The binder in this study sits on a helical face of the target, a hemerythrin-like domain-containing protein from bacteria. Three kinds of surface meet there. One is a nonpolar strip running through L18, A19, V22 and L23. Another is a polar patch around H12, H15 and N16. The third is a set of arginines: R26, R43, R47, R110 and R114. The two ends of the target chain, near M1 and C148, lie close by as loops.

Everything said here about binding, the structures and the outcomes alike, comes from computed predictions and not from laboratory measurement, so whether any of these designs really binds is unknown.

Target sequence: MLRDPSLIPLSHQHHNGLALCVLTQRALQGAASVETIAQQARRIVDRYEIELTNHFALEEELLFPAAAAAGLEGLVAELTADHRRLEESVEALRSQPSREGIESFTALLRGHIRREESELFEEVQRRLPREVLDGLGRTFEQRAVKVCL

The binder is a minibinder of 93 residues. Helix 3, helix 4, helix 6 and the loop just before helix 6 face the target. In each round, changes are made to the best design so far, called the parent, and the result is compared with that parent.

Starting binder sequence: SKFRKLFEQLKEIVENGKITKENFKKIIKILKELNKNYWELEGYVGFEEFAELLAEIADKIDSEEDRKEFYEILKNFPDKSFAKNIMKFAEKQ

A model of the two together, with the target as the first chain:
């Protein structure tokens, strides 16, 4: 279904996250120097600090509680666990950049975004009352980092 | 979807040869139309392919004037940070 306007700010952040994955993978095609790997790991860490922390906070403080109240507790628990795994992956890259670590992070992030878009956002749009969605949307529009990546 | 149709048109132009002044004008026209439909994108699968195609376009542009025009269009997808990342990755390839 079409993305409800209330979720567009978060979906926009998802698109920026997917772009990060694509551009990082492109930078590592073929033989990548130690310097390139360190640069890409640093880029991931910097983008996490700016964009993903904001995204996770909005979801965990606002969207996930609303989804859980609408009967999506199991899905919310799994997606919250993904956030912890992504955070751990970023910390590993901060301390020890590696091609494998970067590839693991991007695979995890892509899979996580895919589930949020195709499972969580679809169910939220179907289950949450219009007034609740509108309220969430106003907060997301105000608080979501608009210069993501 | 509307985004996928426009994306396939763009992909055909980019993959079938070098970017000429004529092809570049077509590319810019398509990108302006994609920007109008951005919010209705079905998202991540199409967007990943879109980002890769944008990076390829950036690699193939030889003229500094054309790079500036391309960058100005990209600033609307979704913002300036995205555009800078696309252009930077192309330069470091």
């Amino acid at each position: 279904m079409l993305r409800d306007p209330s979720l567009i700010p978060l979906s926009h952040q998802h698109h920026n996250g997917l772009a990060l994955c694509v551009l990082t993978q492109r930078a590592l095609q073929g033989a990548a120097s130690v310097e390139t790997i360190a640069q890409q790991a640093r880029r991931i860490v910097d983008r996490y600090e700016i964009e993903l922390t904001n995204h996770f906070a909005l979801e965990e403080e606002l969207l996930f509680p609303a989804a859980a109240a609408a009967g999506l507790e199991g899905l919310v628990a799994e997606l919250t666990a993904d956030h912890r795994r992504l955070e751990e992956s970023v910390e590993a890259l901060r301390s020890q950049p590696s091609r494998e670590g970067i590839e693991s992070f991007t695979a995890l992030l892509r899979g996580h975004i895919r589930r949020e878009e195709s499972e969580l956002f679809e169910e939220v749009q179907r289950r949450l009352p219009r007034e609740v969605l509108d309220g969430l949307g106003r907060t997301f529009e105000q608080r979501a980092v608009k210069v993501c990546l | 979807s509307k985004f996928r149709k426009l994306f396939e048109q763009l992909k055909e132009i980019v993959e079938n040869g070098k970017i000429t002044k004529e092809n570049f004008k077509k590319i810019i026209k398509i990108l302006k139309e994609l920007n109008k439909n951005y919010w209705e994108l079905e998202g991540y699968v199409g967007f990943e392919e879109f980002a890769e195609l944008l990076a390829e376009i950036a690699d193939k542009i030889d003229s500094e004037e054309d790079r500036k025009e391309f960058y100005e269009i990209l600033k609307n997808f979704p913002d300036k940070s995205f555009a800078k990342n696309i252009m930077k990755f192309a330069e470091k390839q």

### Round 1: position 48

E48 sits on the binder's helix 4, where it packs against the target's L18 and R110 and forms a salt bridge with R110. The change is E48→R. What happens when the acid becomes a base here?

Result: The change is predicted to diminish binding, and by a large margin, so the parent stays. R48 has no reliably modelled placement against the target, so its contacts cannot be read. A likely reason is charge: arginine would face R110 with repulsion where glutamate offers attraction.

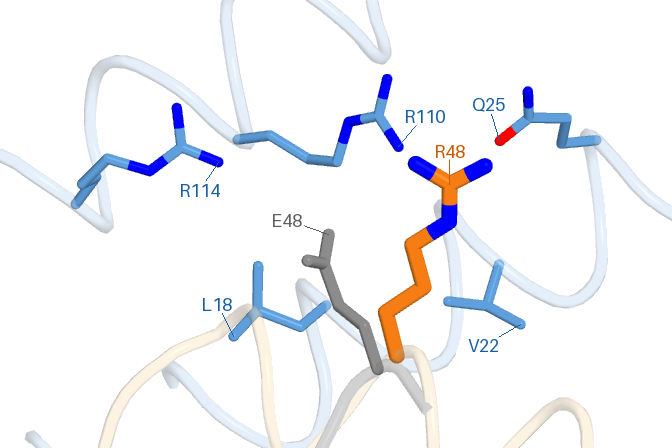
E48→R in close-up, with the old side chain gray, the new one orange and the target's L18, V22, Q25, R110 and R114 blue. Here and below, any dashes link polar atoms that lie close in one sampled model; the text counts only contacts that most of the models share.

### Round 2: position 79

D79 lies in the loop before helix 6 and makes only slight contact with the target's N16. The change is D79→S, which removes a charge and shortens the side chain. Does the interface notice?

Result: This change is predicted to be neutral, and the parent is kept. S79 has no lasting contact with the target. Since D79 had little contact to lose, that probably explains the small effect.

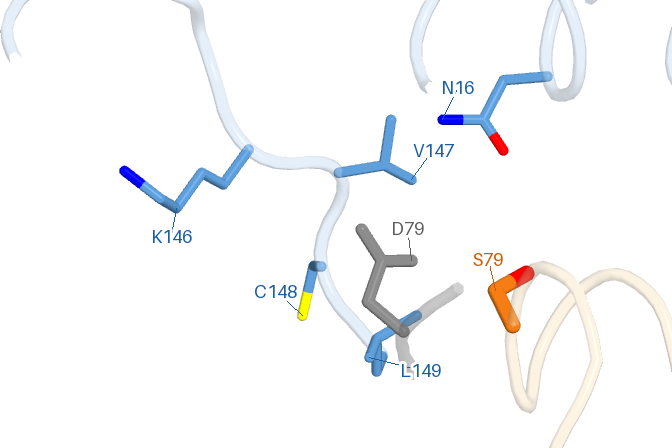
D79→S in close-up, with the target's N16, K146, V147, C148 and L149.

### Round 3: positions 79 and 84

Position 79 changes again, this time D79→N, together with K84→L on helix 6. D79 still has only its faint touch on N16, and K84 has no steady contact. What can an amide and a nonpolar side chain do in these places?

Result: Together the two changes are predicted to boost binding strongly, and this design becomes the new parent. N79 now hydrogen-bonds to N16 and to the backbone of H12, and also packs against H12. L84 packs against L149. The binder's W39 moves from I8 to L2, while Y44 loses its packing on L18 and R114. The gain plausibly reflects polar and nonpolar partners being matched at the two positions, but the round cannot say how much each contributes.

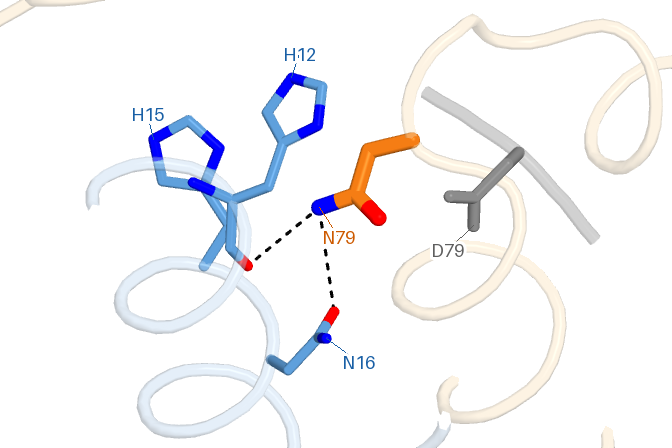
D79→N in close-up, with the target's H12, H15 and N16.

### Round 4: positions 42, 48 and 79

Three changes arrive together: E42→P on helix 3, E48→Q on helix 4 and N79→D in the loop. In the parent, E42 packs on I8 and hydrogen-bonds to H12. E48 packs on L18 and now forms salt bridges with both R110 and R114. N79 has the H12 and N16 contacts just described. How does the interface respond?

Result: The combination is predicted to impair binding severely, and the parent stands. P42 has no steady contact, Q48 keeps only packing on R110, and D79 is left with a weak touch on H12 and N16. The whole pose also shifts. Glutamine has no charge to pair with the arginines, which may be part of the cause, but the three effects cannot be separated.

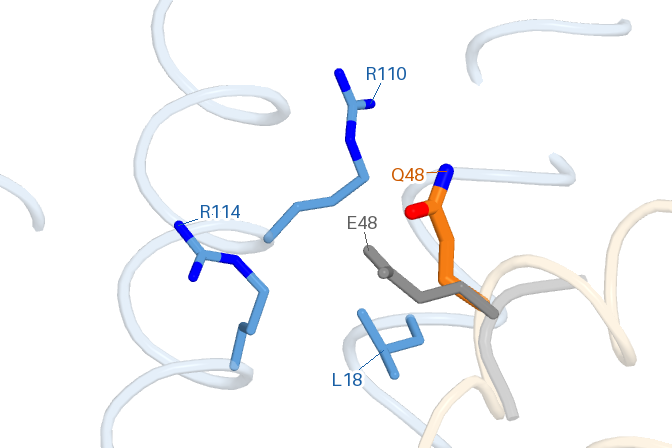
E48→Q in close-up, with the target's L18, R110 and R114.

### Round 5: position 48

Here E48 changes alone, E48→S, from the same parent. The glutamate packs on L18 and bridges R110 and R114. Can a small, uncharged polar residue stand in for it?

Result: Binding is predicted to be plainly diminished, and the parent is unchanged. S48 makes only marginal contact with L18, V22 and R110. Serine is both short and neutral, so the loss of the salt bridges is the likely reason.

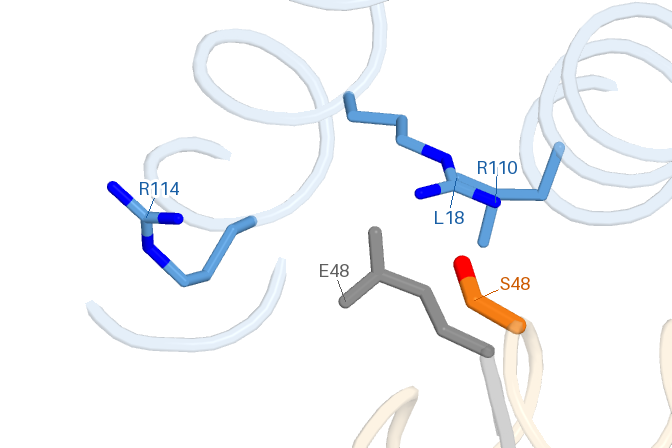
E48→S in close-up, with the target's L18, R110 and R114.

### Round 6: position 47

F47, near the start of helix 4, packs on the target's H15 and L18. The change is F47→D. Does this spot accept a charged side chain?

Result: The change is predicted to be deleterious, to a clear but not extreme degree, and it is not carried forward. D47 packs on H15 and gains a hydrogen bond to it, but contact with L18 is gone. An acid is a poor partner for nonpolar L18, which probably outweighs the new hydrogen bond.

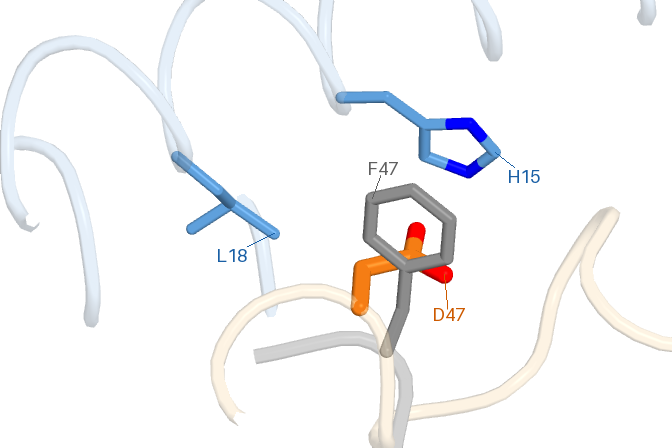
F47→D in close-up, with the target's H15 and L18.

### Round 7: positions 47 and 89

Two aromatic residues are trimmed at once: F47→I on helix 4 and F89→V on helix 6. F47 packs on H15 and L18, and F89 packs on L23 and R43. Are the rings needed?

Result: The pair is predicted to be neutral, and the parent remains. I47 holds both H15 and L18. V89 keeps L23 but not R43, and L84 loses its packing on L149. The surviving nonpolar contacts may be enough to hold the prediction level.

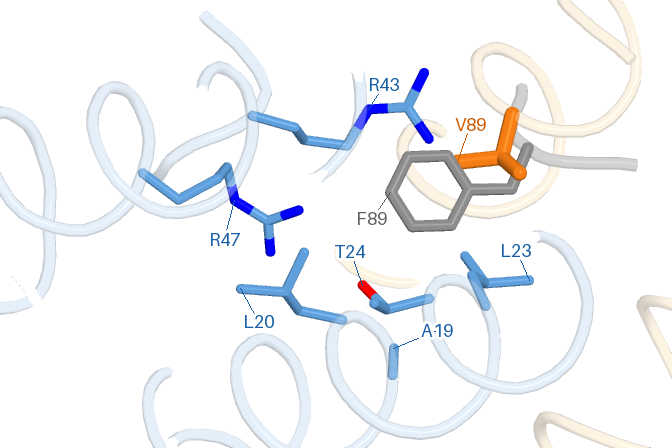
F89→V in close-up, with the target's A19, L20, L23, T24, R43 and R47.

### Round 8: positions 52 and 86

E52→D on helix 4 shortens an acid, and I86→W on helix 6 enlarges a nonpolar residue. E52 packs on V22 and forms a salt bridge with R110, and I86 packs on L23. Do charge and nonpolar character suffice if size changes?

Result: Together they are predicted to impair binding clearly, so the parent holds. D52 keeps the salt bridge but loses V22, and W86 still packs on L23. Elsewhere, W39 loses L2 and N79 loses its hydrogen bond to N16. The shorter reach of aspartate may explain the lost V22 contact, though the blame cannot be divided between the two changes.

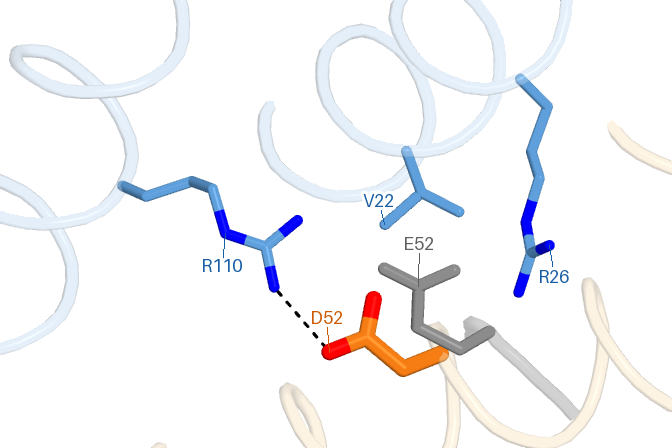
E52→D in close-up, with the target's V22, R26 and R110.

### Round 9: positions 79 and 81

The changes are N79→D and S81→D, on either side of the start of helix 6. N79 hydrogen-bonds to N16 and to the backbone of H12, and packs on H12. S81 only grazes N16, V147 and C148. What do two acids do here?

Result: The pair is predicted to diminish binding by a clear margin, and neither change is kept. D79 retains only packing on H12, while D81 packs on K146. W39 also loses L2, and E42 loses its hydrogen bond to H12. The lost hydrogen bonds of N79 are a plausible cause, but S81→D may contribute too.

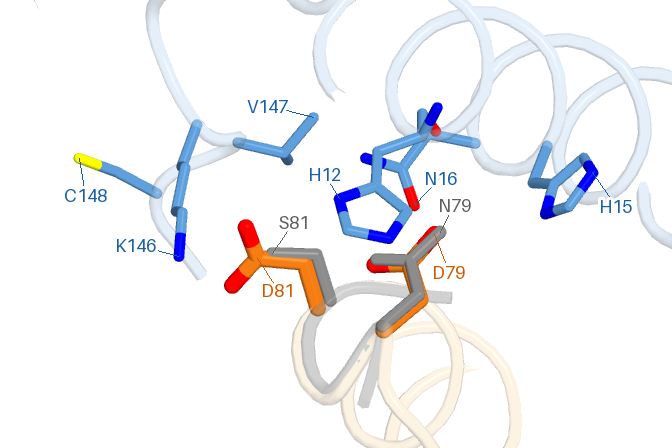
N79→D and S81→D in close-up, with the target's H12, H15, N16, K146, V147 and C148.

### Round 10: position 47

F47 is tested again, with F47→P. The phenylalanine packs on H15 and L18. Can proline, nonpolar but compact and usually awkward within a helix, take its place?

Result: No real difference is predicted: the change is neutral, and the parent stays. P47 still packs on H15 and L18. E42 trades its hydrogen bond to H12 for packing on H15, and A51 gains packing on A19. Keeping a nonpolar surface at position 47 probably matters more than keeping a ring.

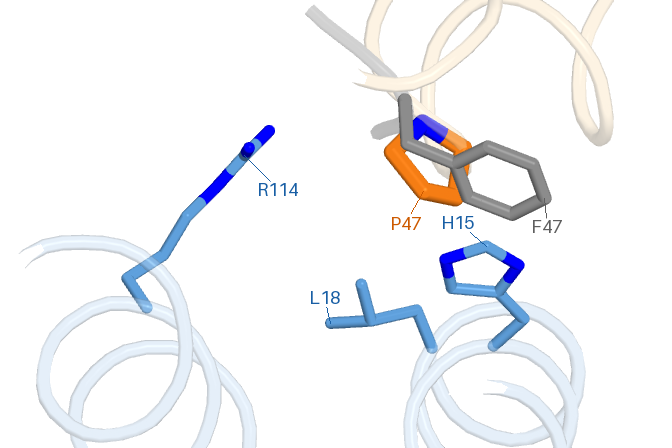
F47→P in close-up, with the target's H15, L18 and R114.

### Round 11: positions 19, 44 and 89

Three changes come together: I19→M in a loop, Y44→E on helix 3 and F89→Y on helix 6. In the parent, I19 and Y44 have no steady contact with the target, and F89 packs on L23 and R43. What might the set do?

Result: The set is predicted to improve binding, by a clear margin, and it becomes the new parent. M19 and E44 still have no steady contact. Y89 packs on L23 and R26 and hydrogen-bonds to R26, and S81 gains a hydrogen bond to the backbone of C148. Tyrosine's added polar group offers a likely reason, but no round tests these changes singly.

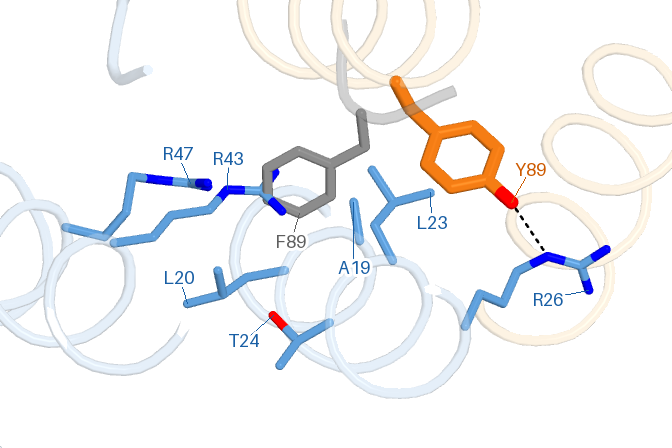
F89→Y in close-up, with the target's A19, L20, L23, T24, R26, R43 and R47.

### Round 12: position 3

F3 lies on helix 1, with no steady contact to the target. The change is F3→M. Can a residue away from the interface matter?

Result: It is predicted to be strongly beneficial, and the design with M3 becomes the parent. M3 touches the target no more than F3 did. Elsewhere, G43 gains a backbone-to-backbone hydrogen bond with M1, A51 packs on A19, and F82 packs on H15. These contacts accompany the gain, but they do not show how position 3 produces it.

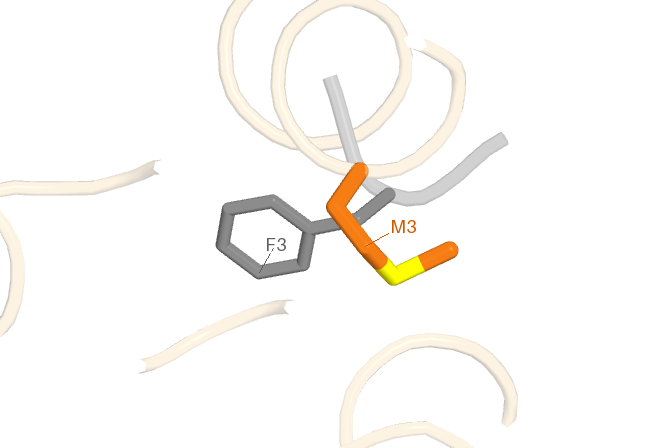
F3→M in close-up, with no target residue close enough to be drawn.

### Round 13: positions 47, 51 and 88

The changes are F47→V and A51→V on helix 4, and K88→E on helix 6. In this parent F47 packs on H15, A51 packs on A19 and V22, and K88 has no steady contact. Does more nonpolar bulk, plus an acid near the arginines, help?

Result: The trio is predicted to impair binding by a large margin, and the parent is retained. This is despite V47 packing on H15 and L18, V51 adding L23 to its contacts, and E88 forming salt bridges with R43 and R47. W39 loses L2, E42 its hydrogen bond to H12, and G43 its bond with M1. The local contacts do not explain the drop, and this round alone cannot assign it.

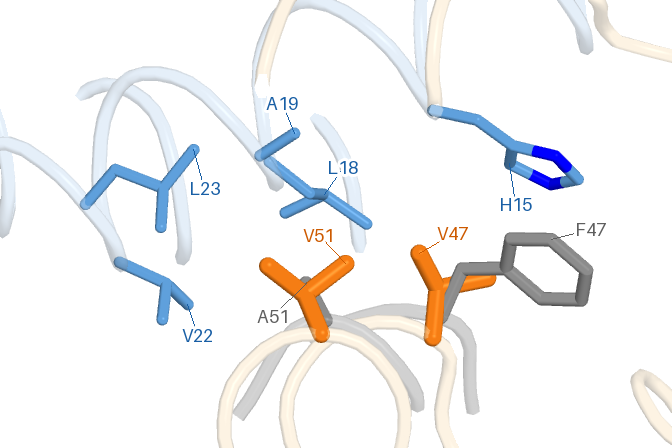
A51→V and F47→V in close-up, with the target's H15, L18, A19, V22 and L23.

### Round 14: position 51

Now A51→V is made alone. The alanine packs on A19 and V22. Is a slightly larger nonpolar residue welcome?

Result: By itself this change is predicted to be highly deleterious, and the parent is kept. V51 packs on A19, V22 and L23, so it touches more of the target, not less. W39 shifts from L2 to I8, and E42 loses H12 and H15. The added bulk may disturb the fit nearby, although the contacts do not prove it.

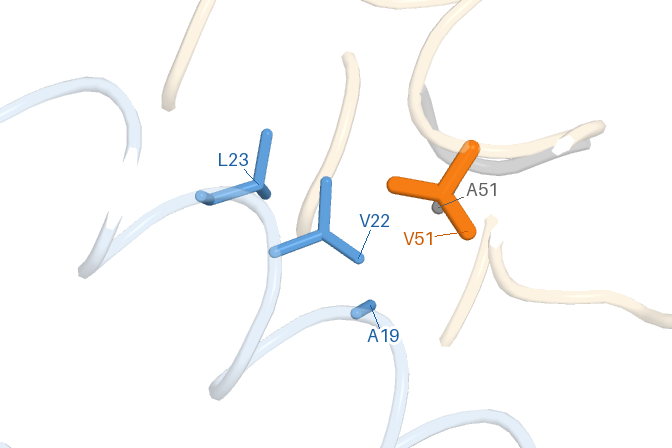
A51→V in close-up, with the target's A19, V22 and L23.

### Round 15: position 92

K92, near the end of helix 6, has no steady contact in the parent. The change is K92→E, which reverses its charge. Does it matter this close to R43?

Result: The change is predicted to be neutral, and the parent stands. E92 forms a salt bridge with R43, as opposite charges should allow. However, K88 now sits near R43 with like charge, and E48 loses its packing on R110, which may offset the benefit.

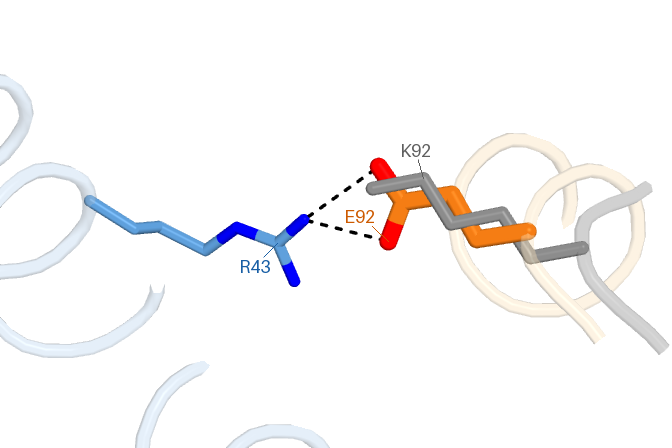
K92→E in close-up, with the target's R43.

### Round 16: positions 47, 48 and 78

The changes are F47→W and E48→R on helix 4, and P78→W in the loop. F47 packs on H15. E48 packs on L18 and R110 and bridges R110 and R114. P78 only brushes H12. What becomes of the interface?

Result: Binding is predicted to be greatly diminished, and the parent remains. None of the three new side chains has a dependable modelled position. Placing a positive charge near R110 and R114 is a likely contributor, but the two tryptophans cannot be cleared or blamed.

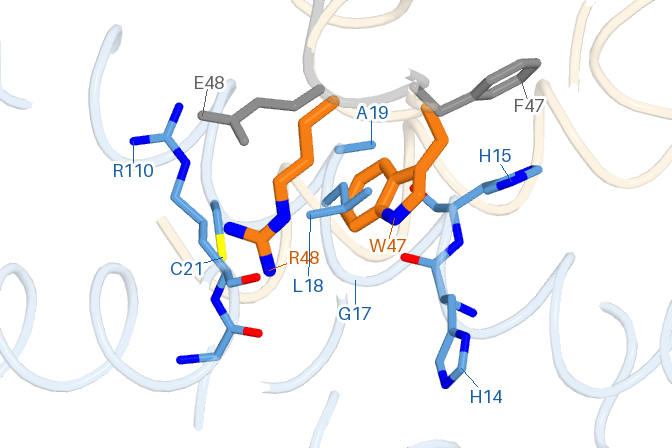
E48→R and F47→W in close-up, with the target's H14, H15, G17, L18, A19, C21, L109 and R110.

### The best design and its lessons

The overall best is the parent set in round 12. It carries F3→M, I19→M, Y44→E, D79→N, K84→L and F89→Y, and is predicted to bind far better than the starting design.

Final binder sequence: SKMRKLFEQLKEIVENGKMTKENFKKIIKILKELNKNYWELEGEVGFEEFAELLAEIADKIDSEEDRKEFYEILKNFPNKSFALNIMKYAEKQ

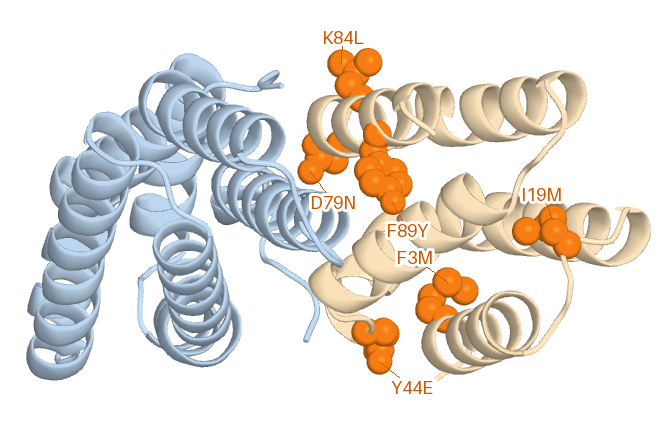
The whole final complex, with the target pale blue, the binder pale orange and the side chains that differ from the start shown as orange spheres.

The predictions favor a binder that answers each part of this surface in kind. For the arginines, an acid at position 48 is the clearest need: serine alone weakens the prediction, and arginine alone weakens it greatly. E52 and D59 also pair with R26 in the final model, though neither is tested alone. More acid is not automatically better, since E92 gains a salt bridge without a predicted benefit.

Against H15 and L18, position 47 favors a nonpolar side chain. Proline is tolerated alone and isoleucine alongside another change, while aspartate is not. Position 51, over A19 and V22, favors small alanine, as even valine is predicted to cost a great deal.

Near H12 and N16, asparagine at position 79 is favored for its hydrogen bonds, though it arrives with L84, which packs on L149, and its reversal is tested only alongside other changes. At position 89, over L23 and R26, tyrosine looks promising with the same caution. Valine there is neutral only as part of a pair.

Finally, M3 is a reminder that a residue without target contacts can still shift the prediction strongly, for reasons the contacts leave open. What the predictions advise avoiding is positive charge at position 48, an acid at position 47 and extra bulk at position 51.